Antibody substitutions at the endoribonuclease L-PSP interface

A lysine in a loop near the N terminus of endoribonuclease L-PSP marks this site, where it meets acidic and aromatic side chains of an antibody Fv. Every structure here is predicted, and every binding outcome is inferred from those structures, not measured.

Target: MKKISRNNPESMPKPVGNYSHITRVPKGAGLIVTSGQVGTDMNGEVPEQLNDQVANTFANMKKLLESEGLSHDSVIKVNIWATEEIDWDYFYTKWDEWFQGEYPSMTIAYISALGLPELKIEIELWCAEIE

Starting Fv: VH: QVQLVQSGAEVKKPGASVKVSCKASGYIFLSHYLNWVRQAPGQGLEWMGDIDPGQGNKQYDKKFQGRVTMTRDTSISTAYMELSRLRSDDTAVYYCAREVNRIFIIEGLDVWGQGTTVTVSS VL: DIQMTQSPSFLSASVGDRVTITCRASQGSSNNLAWYQQKPEKAPKRLIYAGKPDKSGVPSRFSGSGSGTEFTLTISSLQPEDFATYYCQQDDKQVITFGQGTKLEIK

Predicted structure:
Amino acid sequence: MKKISRNNPESMPKPVGNYSHITRVPKGAGLIVTSGQVGTDMNGEVPEQLNDQVANTFANMKKLLESEGLSHDSVIKVNIWATEEIDWDYFYTKWDEWFQGEYPSMTIAYISALGLPELKIEIELWCAEIE
Amino acid sequence: QVQLVQSGAEVKKPGASVKVSCKASGYIFLSHYLNWVRQAPGQGLEWMGDIDPGQGNKQYDKKFQGRVTMTRDTSISTAYMELSRLRSDDTAVYYCAREVNRIFIIEGLDVWGQGTTVTVSS
Amino acid sequence: DIQMTQSPSFLSASVGDRVTITCRASQGSSNNLAWYQQKPEKAPKRLIYAGKPDKSGVPSRFSGSGSGTEFTLTISSLQPEDFATYYCQQDDKQVITFGQGTKLEIK
């Protein structure tokens, strides 16, 4: 059976975090991409603190994938944009809990602003669906 | 509680091999590299290498390259270190230790096993 | 590879003394340096992580400082339980290197 595979080639330096250098998607897989998810709640409110936005963003990403019948193992790439320094110990609790050690490819960038001034983090997912 | 529990003491003859186990509990096994460090009697700490339990990637210190093999079994959250062609100067306590914080800062070994004494004598 | 040299290798001091242990790297690669305390027949215990005391339970009398190639561990007022061997450790994001150790004995 074809499978999504994740690899850190021995020719590359050890990753500096919990991610895979390469994610390979088999031929014929469906591609599902999300808009960037942010820390809004069901009322459209954004908490002030970055860690609360992180928690809400992970909750929103999980709900979004569930609506498509997808799970964490469908995720091939995660793009993270933040306007403040991430509390990586806290972020790790959400990241590791979700991916359970089978980590997608990942990019993180610090930027000056997101689409709304109260937003401190935005996370985009790329997923593959195996028939 | 985060814990690393190692296999018991071993007595070996020169030329033999030894395989030490390290069972992890209390955390997500795949989230942290495991390192092997040894200490000869009266001597300092000597890093031997590490393993990524997720993908099985390993690094060995040059001193042990060709004699050491690090493996893991993710189904039982256990890492292994095997040292072959033992010599009397391989007599040491062998530790497994968990690497902390892999995101952007890798600084040290926050949880250590109790150590496994390996004695190599004729 | 990075070489880590601790000084002194052996230190004898009295309760209440201020003690400083120096760790020098052969080349600078990061500001990430850890310090460990090891008591006889025990596994090492990490004291300093990223310049800060590790976990609750490390007494405030322990502090770390330094950058580049030279780092220090300071014990501001030595206590009887501080008798141990101390190791520094650097990580160049590839491999881990320990200093040779400093044995601290209480007079």
């Amino acid at each position: 059976m074809k499978k999504i595979s994740r690899n850190n080639p021995e020719s590359m330096p050890k990753p500096v975090g919990n991610y895979s250098h390469i994610t390979r998607v088999p031929k014929g897989a469906g591609l599902i991409v999300t808009s960037g998810q942010v820390g809004t709640d069901m009322n459209g409110e954004v908490p002030e603190q970055l860690n609360d936005q992180v928690a809400n963003t992970f909750a929103n990403m999980k709900k979004l994938l569930e609506s498509e019948g997808l799970s964490h193992d469908s995720v091939i790439k995660v793009n993270i944009w933040a306007t403040e320094e991430i509390d990586w110990d806290y972020f790790y609790t959400k990241w590791d809990e979700w991916f359970q050690g089978e980590y997608p490819s990942m990019t993180i960038a610090y930027i000056s602003a997101l689409g709304l001034p109260e937003l401190k983090i935005e996370i985009e997912l790329w997923c593959a669906e195996i028939e | 509680q985060v814990q690393l529990v190692q296999s018991g003491a071993e007595v070996k003859k020169p030329g033999a091999s030894v395989k030490v186990s390290c069972k992890a509990s209390g955390y997500i096994f795949l989230s942290h590299y495991l390192n092997w460090v040894r200490q000869a009697p009266g001597q300092g700490l000597e890093w031997m290498g590490d393993i990524d339990p997720g993908q099985g990637n390993k690094q060995y210190d040059k001193k042990f390259q060709g004699r050491v093999t690090m493996t893991r079994d993710t189904s039982i959250s256990t890492a292994y270190m095997e040292l072959s062609r033992l010599r009397s100067d391989d007599t040491a306590v062998y530790y497994c230790a968990r690497e902390v914080n892999r995101i952007f800062i890798i600084e040290g070994l926050d949880v250590w096993g109790q150590g496994t004494t390996v004695t190599v004598s004729s | 590879d990075i070489q880590m040299t601790q000084s002194p290798s052996f230190l004898s001091a009295s309760v209440g003394d201020r003690v400083t242990i120096t760790c020098r790297a052969s080349q600078g690669s990061s500001n990430n340096l850890a310090w460990y305390q090891q008591k006889p027949e025990k596994a090492p215990k990490r004291l300093i992580y990223a310049g800060k005391p590790d976990k609750s339970g490390v007494p405030s009398r322990f502090s770390g400082s330094g950058s580049g190639t030279e780092f220090t561990l300071t014990i501001s007022s030595l206590q009887p339980e501080d008798f141990a061997t101390y190791y520094c450790q650097q990580d160049d994001k590839q491999v881990i290197t320990f200093g040779q150790g400093t044995k601290l004995e209480i007079k």

Numbering is sequential along each chain. Antibody residues carry VH or VL, and unprefixed residues belong to the target. Initially the lysine, K14, forms salt bridges with VH D50 and VH E99. CDR-H3 reaches V16, W88 and Y92, CDR-H2 lies along N7 and N8, and CDR-H1 meets the stretch from D96 to Y103.

The first variant is VH S31Y/VL Q94L, replacing a serine that hydrogen-bonds to Y103 and a glutamine resting on P13. It underperforms the start by a wide margin in silico. No reliable pose emerges, so contacts cannot explain the result.

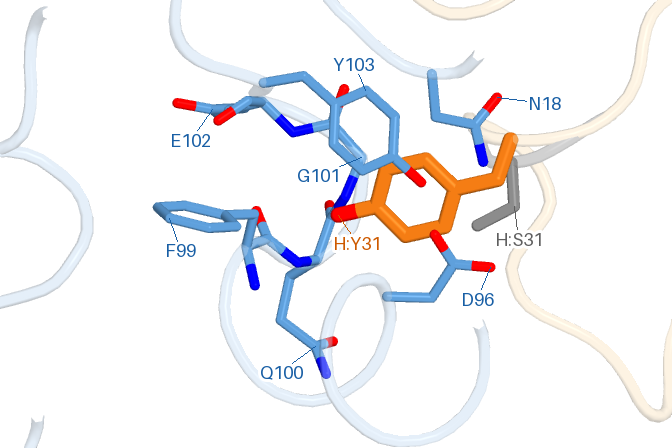
VH S31Y is overlaid on the earlier pose near N18, D96 and Y103, with the old side chain gray, the new one orange and target residues blue. These views use one predicted model apiece and draw its polar contacts as dashes; the discussion ignores those that don't recur across predictions.

VH R102P/VH I103P changes an arginine that grazes V16, G17 and Y92 and an isoleucine lying against G17, W88 and Y92. The variant severely underperforms the start. Its placement is too uncertain to assign contacts, though consecutive prolines may distort CDR-H3.

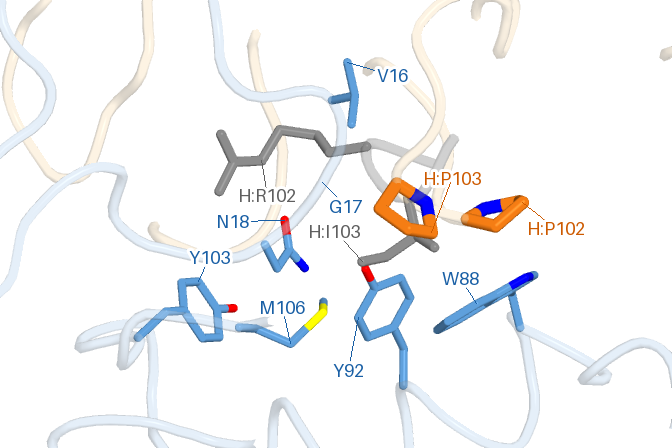
VH R102P/VH I103P is shown with V16, G17, W88 and Y92.

VH L30K/VH S31A replaces a leucine touching G101 and the serine bonded to Y103. This pair outperforms the start and becomes the current lead. The lysine still touches G101 and adds a salt bridge to E102, while the alanine meets D96 and hydrogen-bonds to N18 through its backbone. Charge pairing and the fit of a small side chain may both contribute.

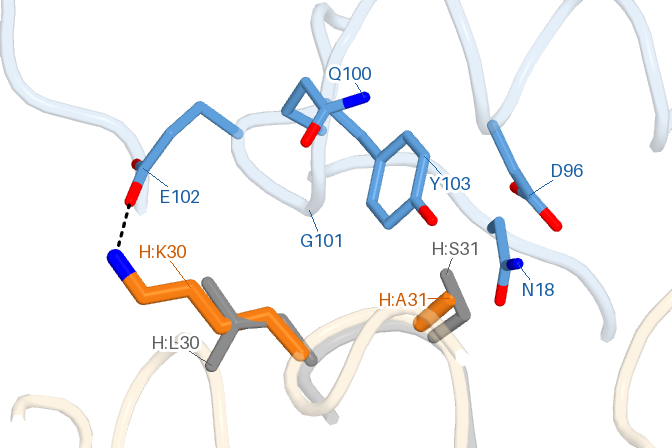
VH L30K/VH S31A is shown with N18, D96, G101 and E102.

In the current lead, VH I103 contacts W88 and VH E107 has no lasting partner. VH I103P/VH E107Q outperforms it in silico and is carried forward. The proline nestles against G17, W88 and Y92, the glutamine brushes D89, and VH R102 gains contact with W88. The loop may sit better on the target's aromatic rings, or benefit from shedding a negative charge near D89.

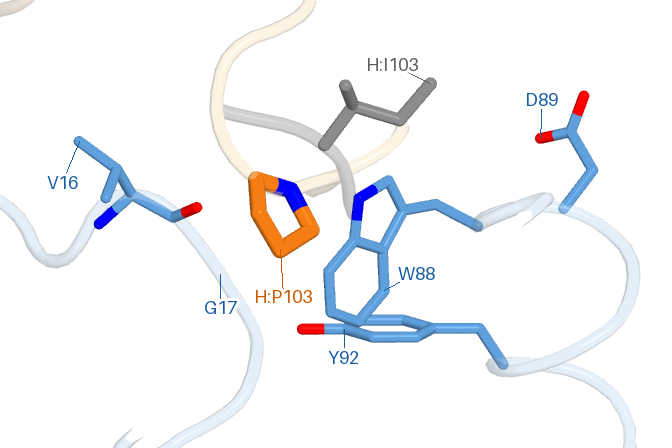
VH I103P appears beside G17, W88 and Y92.

VH Y33W/VH F104Y exchanges a ring lying against K14 and another just reaching V16. The variant outperforms the current lead and takes its place. The tryptophan stays on K14, and the tyrosine only skims W88 and I108. A broader ring may cover the lysine better, but the contacts give no clear explanation.

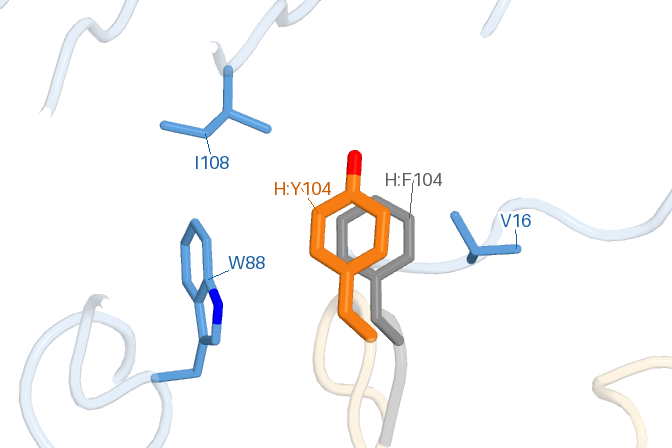
VH F104Y appears with V16, W88 and I108.

VH I106R/VL Q94D alters an isoleucine without a steady partner and a glutamine that touches P13 and K14 and hydrogen-bonds to the K14 backbone. It underperforms the current lead. Both new residues touch K14 and bond to its backbone, and VH Y104 gains a backbone bond to V16, but VL loses its contacts with P13 and V16. Lost packing or the arginine's positive charge beside K14 could be responsible.

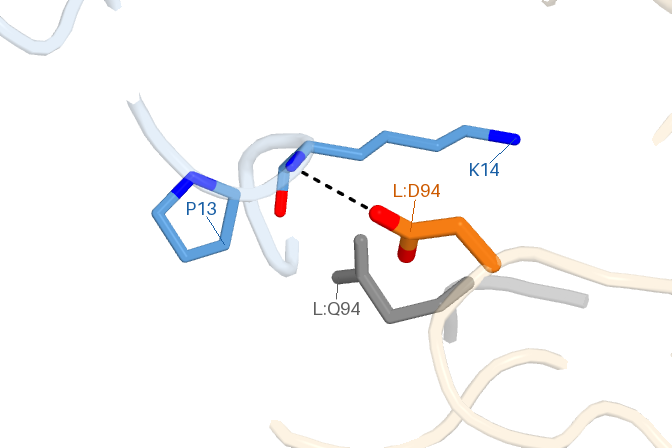
VL Q94D is shown beside P13 and K14.

VH G54S/VL Q94D combines the same glutamine substitution with one at a glycine lacking stable contact. This too underperforms. The serine bonds to the G101 backbone and CDR-H3 gains contacts with V16 and D89, while the aspartate touches K14 without the backbone bond or P13 contact. The gains apparently fail to offset the losses.

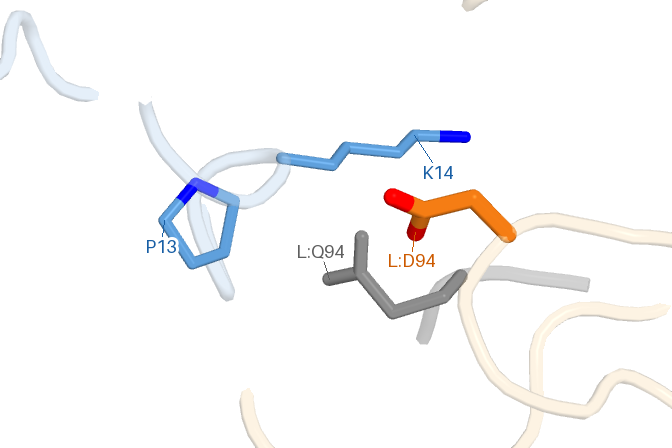
P13 and K14 are drawn around VL Q94D.

VH Q55N/VL K52H changes a lysine with no consistent contact and a glutamine that lies along N7 and N8, hydrogen-bonding to N8, S20 and the backbones of R6 and N8. The current lead outperforms this variant. The asparagine scarcely reaches N8 and the histidine finds no partner, although VH N57 picks up E10. The shorter amide probably cannot span the same polar network.

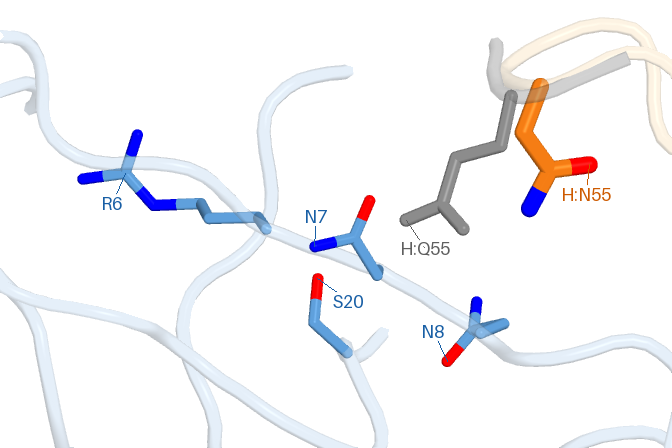
VH Q55N appears with R6, N7, N8 and S20.

VH N101A/VL Q94D replaces an asparagine that touches G17 and bonds to its backbone, along with the glutamine on P13 and K14. In silico, it underperforms. The alanine merely grazes G17, N18 and Y92, and the aspartate keeps the K14 backbone bond without the packing. VL Q94D is a plausible liability, having lost P13 each time, but it is never tested alone.

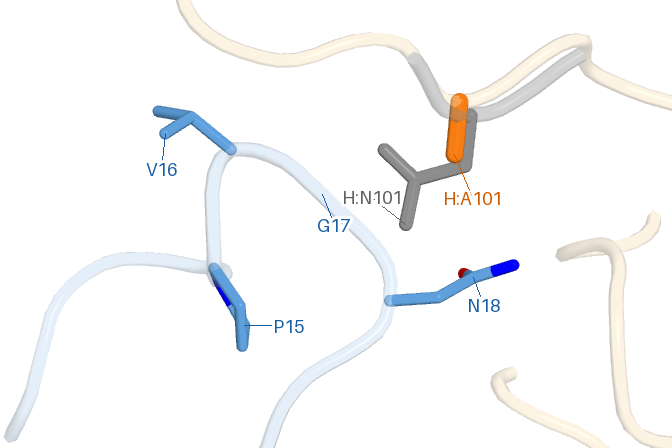
VH N101A is shown along P15, V16, G17 and N18.

VH E99M/VH P103V substitutes a glutamate paired with K14 and the proline on W88 and Y92. The variant underperforms heavily. Valine retains those aromatic contacts, whereas methionine makes no stable contact, and VH R102 leaves W88. The missing K14 salt bridge is the likelier cause.

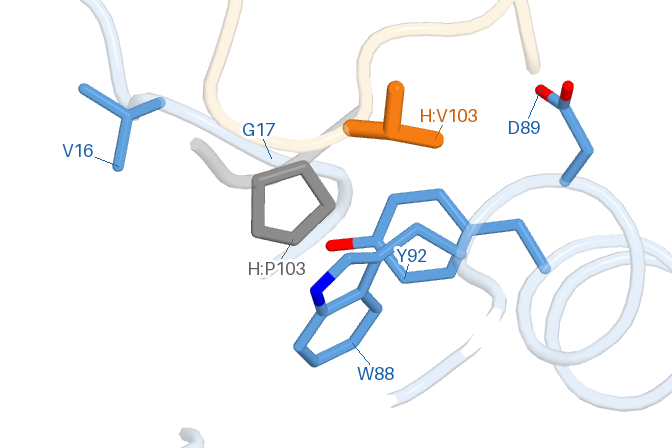
VH P103V appears near W88, D89 and Y92.

VH K30T/VH D50Q changes the salt-bridge partners of E102 and K14, respectively. It underperforms the current lead. Threonine keeps only the G101 contact, glutamine hydrogen-bonds to K14, and VL Q94 loses its bond to the K14 backbone. Neutral polar groups seem not to make up for the charge pairs.

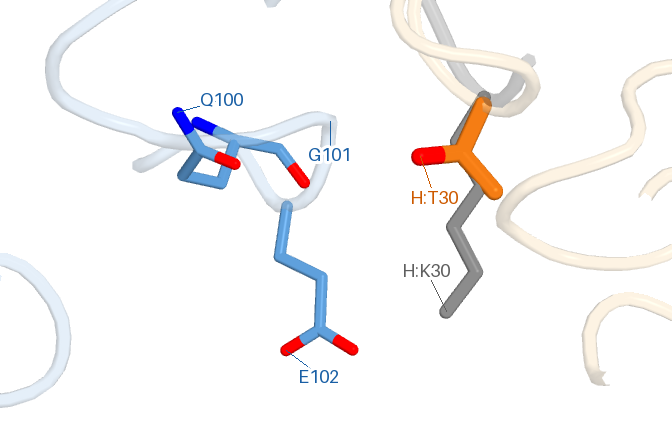
VH K30T is shown with Q100, G101 and E102.

VH R102 now lies against W88 and Y92 and forms a salt bridge with D89, while VH Q107 has no steady contact. VH R102E/VH Q107P underperforms by a large margin. The glutamate still touches W88 but puts its negative charge near D89. Repulsion is a likely cost, and the proline, which finds no partner, may also strain the loop.

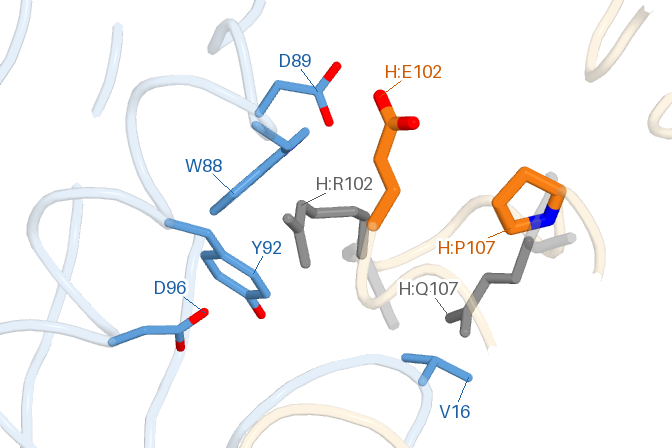
VH R102E/VH Q107P appears with W88, D89 and Y92.

VH P103N/VL K93L replaces the proline on W88 and Y92 and a lysine resting on V16. The variant performs on par with the current lead, which is retained. Asparagine keeps W88 and leucine keeps V16. VH N101 reaches Y92, and VH R102 trades W88 and D89 for G17 and a backbone bond to Y92, so rearrangement may compensate for the losses.

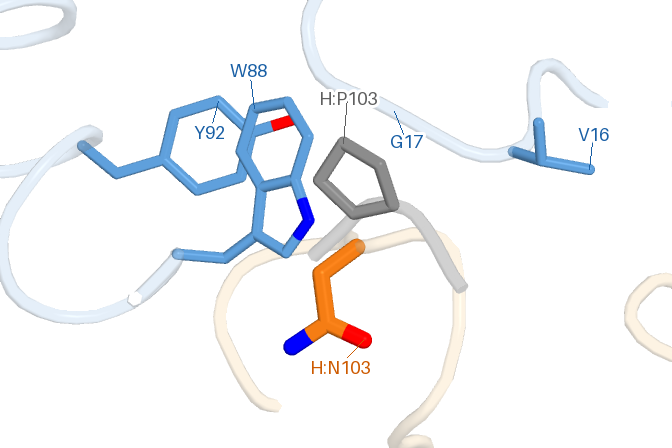
VH P103N is shown near G17, W88 and Y92.

VH D50N/VH D52L replaces two CDR-H2 aspartates, the first paired with K14 and the second just brushing N8. It underperforms the current lead sharply. The asparagine only skims K14, the leucine grazes N18, and VH Q55 loses its bond to the R6 backbone and its packing along N7 and N8. The broken salt bridge and the disturbed loop probably both contribute.

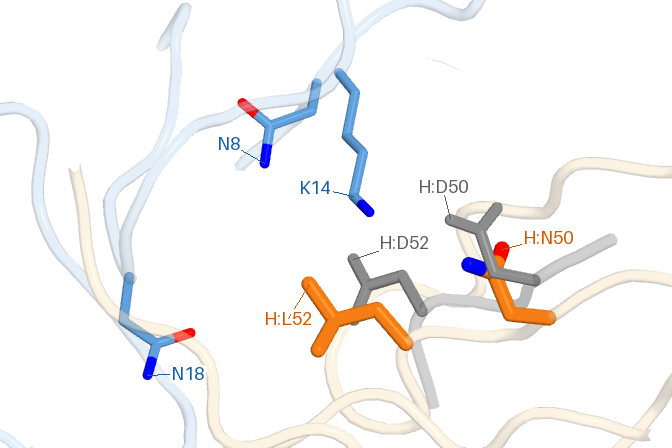
VH D50N/VH D52L is shown with N8, K14 and N18.

VH N101M/VL K93D changes the asparagine bonded to G17 and the lysine on V16. The result is roughly level in silico, and the current lead stays. Methionine settles against K14, aspartate has no lasting contact, and VL K55 reaches D89. The original contacts appear replaceable.

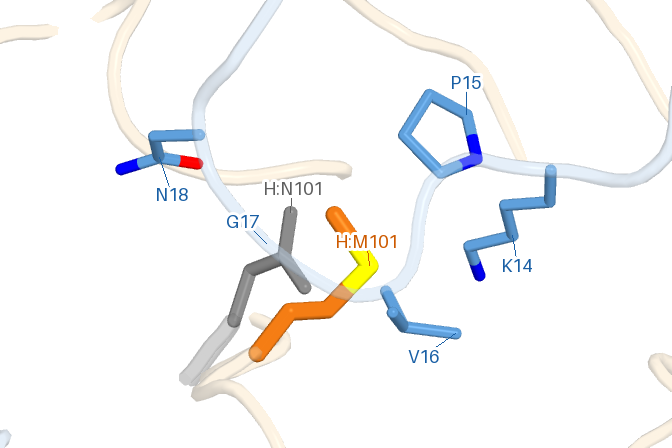
VH N101M appears beside K14, V16 and G17.

VH K30M/VH W33E substitutes the lysine that meets G101 and E102 and the tryptophan lying on K14. The variant greatly underperforms the current lead. Methionine keeps G101 but cannot pair with E102, while glutamate forms a salt bridge with K14. Another acid around that lysine apparently does not repay the combined loss of the ring and the E102 pairing.

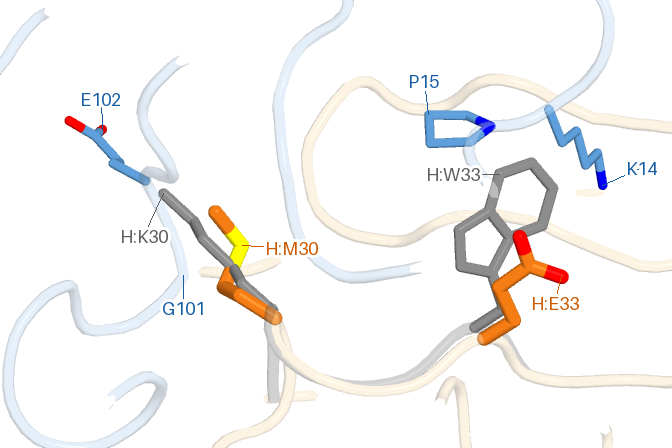
VH K30M/VH W33E is shown with K14, G101 and E102.

The best design overall is the current lead, carrying VH L30K/S31A/Y33W/I103P/F104Y/E107Q with VL unchanged. It far outperforms the start in silico, and its interface is predicted with moderate confidence.

Final Fv: VH: QVQLVQSGAEVKKPGASVKVSCKASGYIFKAHWLNWVRQAPGQGLEWMGDIDPGQGNKQYDKKFQGRVTMTRDTSISTAYMELSRLRSDDTAVYYCAREVNRPYIIQGLDVWGQGTTVTVSS VL: DIQMTQSPSFLSASVGDRVTITCRASQGSSNNLAWYQQKPEKAPKRLIYAGKPDKSGVPSRFSGSGSGTEFTLTISSLQPEDFATYYCQQDDKQVITFGQGTKLEIK

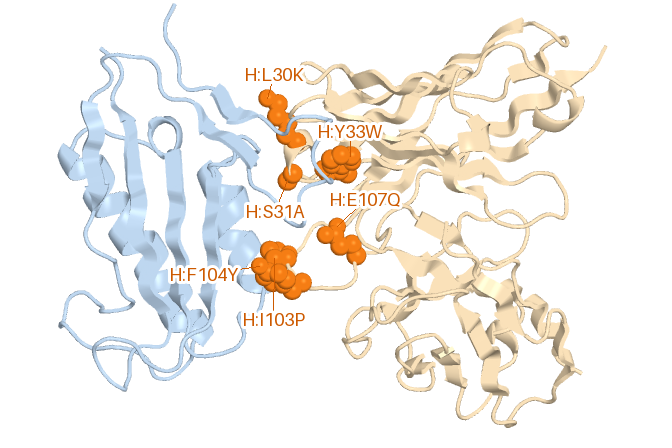
The whole final complex shows the target in pale blue, the Fv in pale orange and the side chains that differ from the start as orange spheres.

The predictions favor surrounding K14 with acids at VH 50 and VH 99 and a broad aromatic ring at VH 33. They also favor positive charges at VH 30 and VH 102, facing E102 and D89, and glutamines at VH 55 and VL 94, long enough to reach the N8 region and P13. A small residue suits VH 31, and proline at VH 103 fits against W88 and Y92, although that position, VH 101 and VL 93 tolerate some change. The changes to avoid are neutralizing the acids around K14, shortening either glutamine, adding bulk at VH 31, and placing an acid at VH 33 or an acid or proline at VH 102. Because all substitutions come in pairs, each single-position preference remains an inference.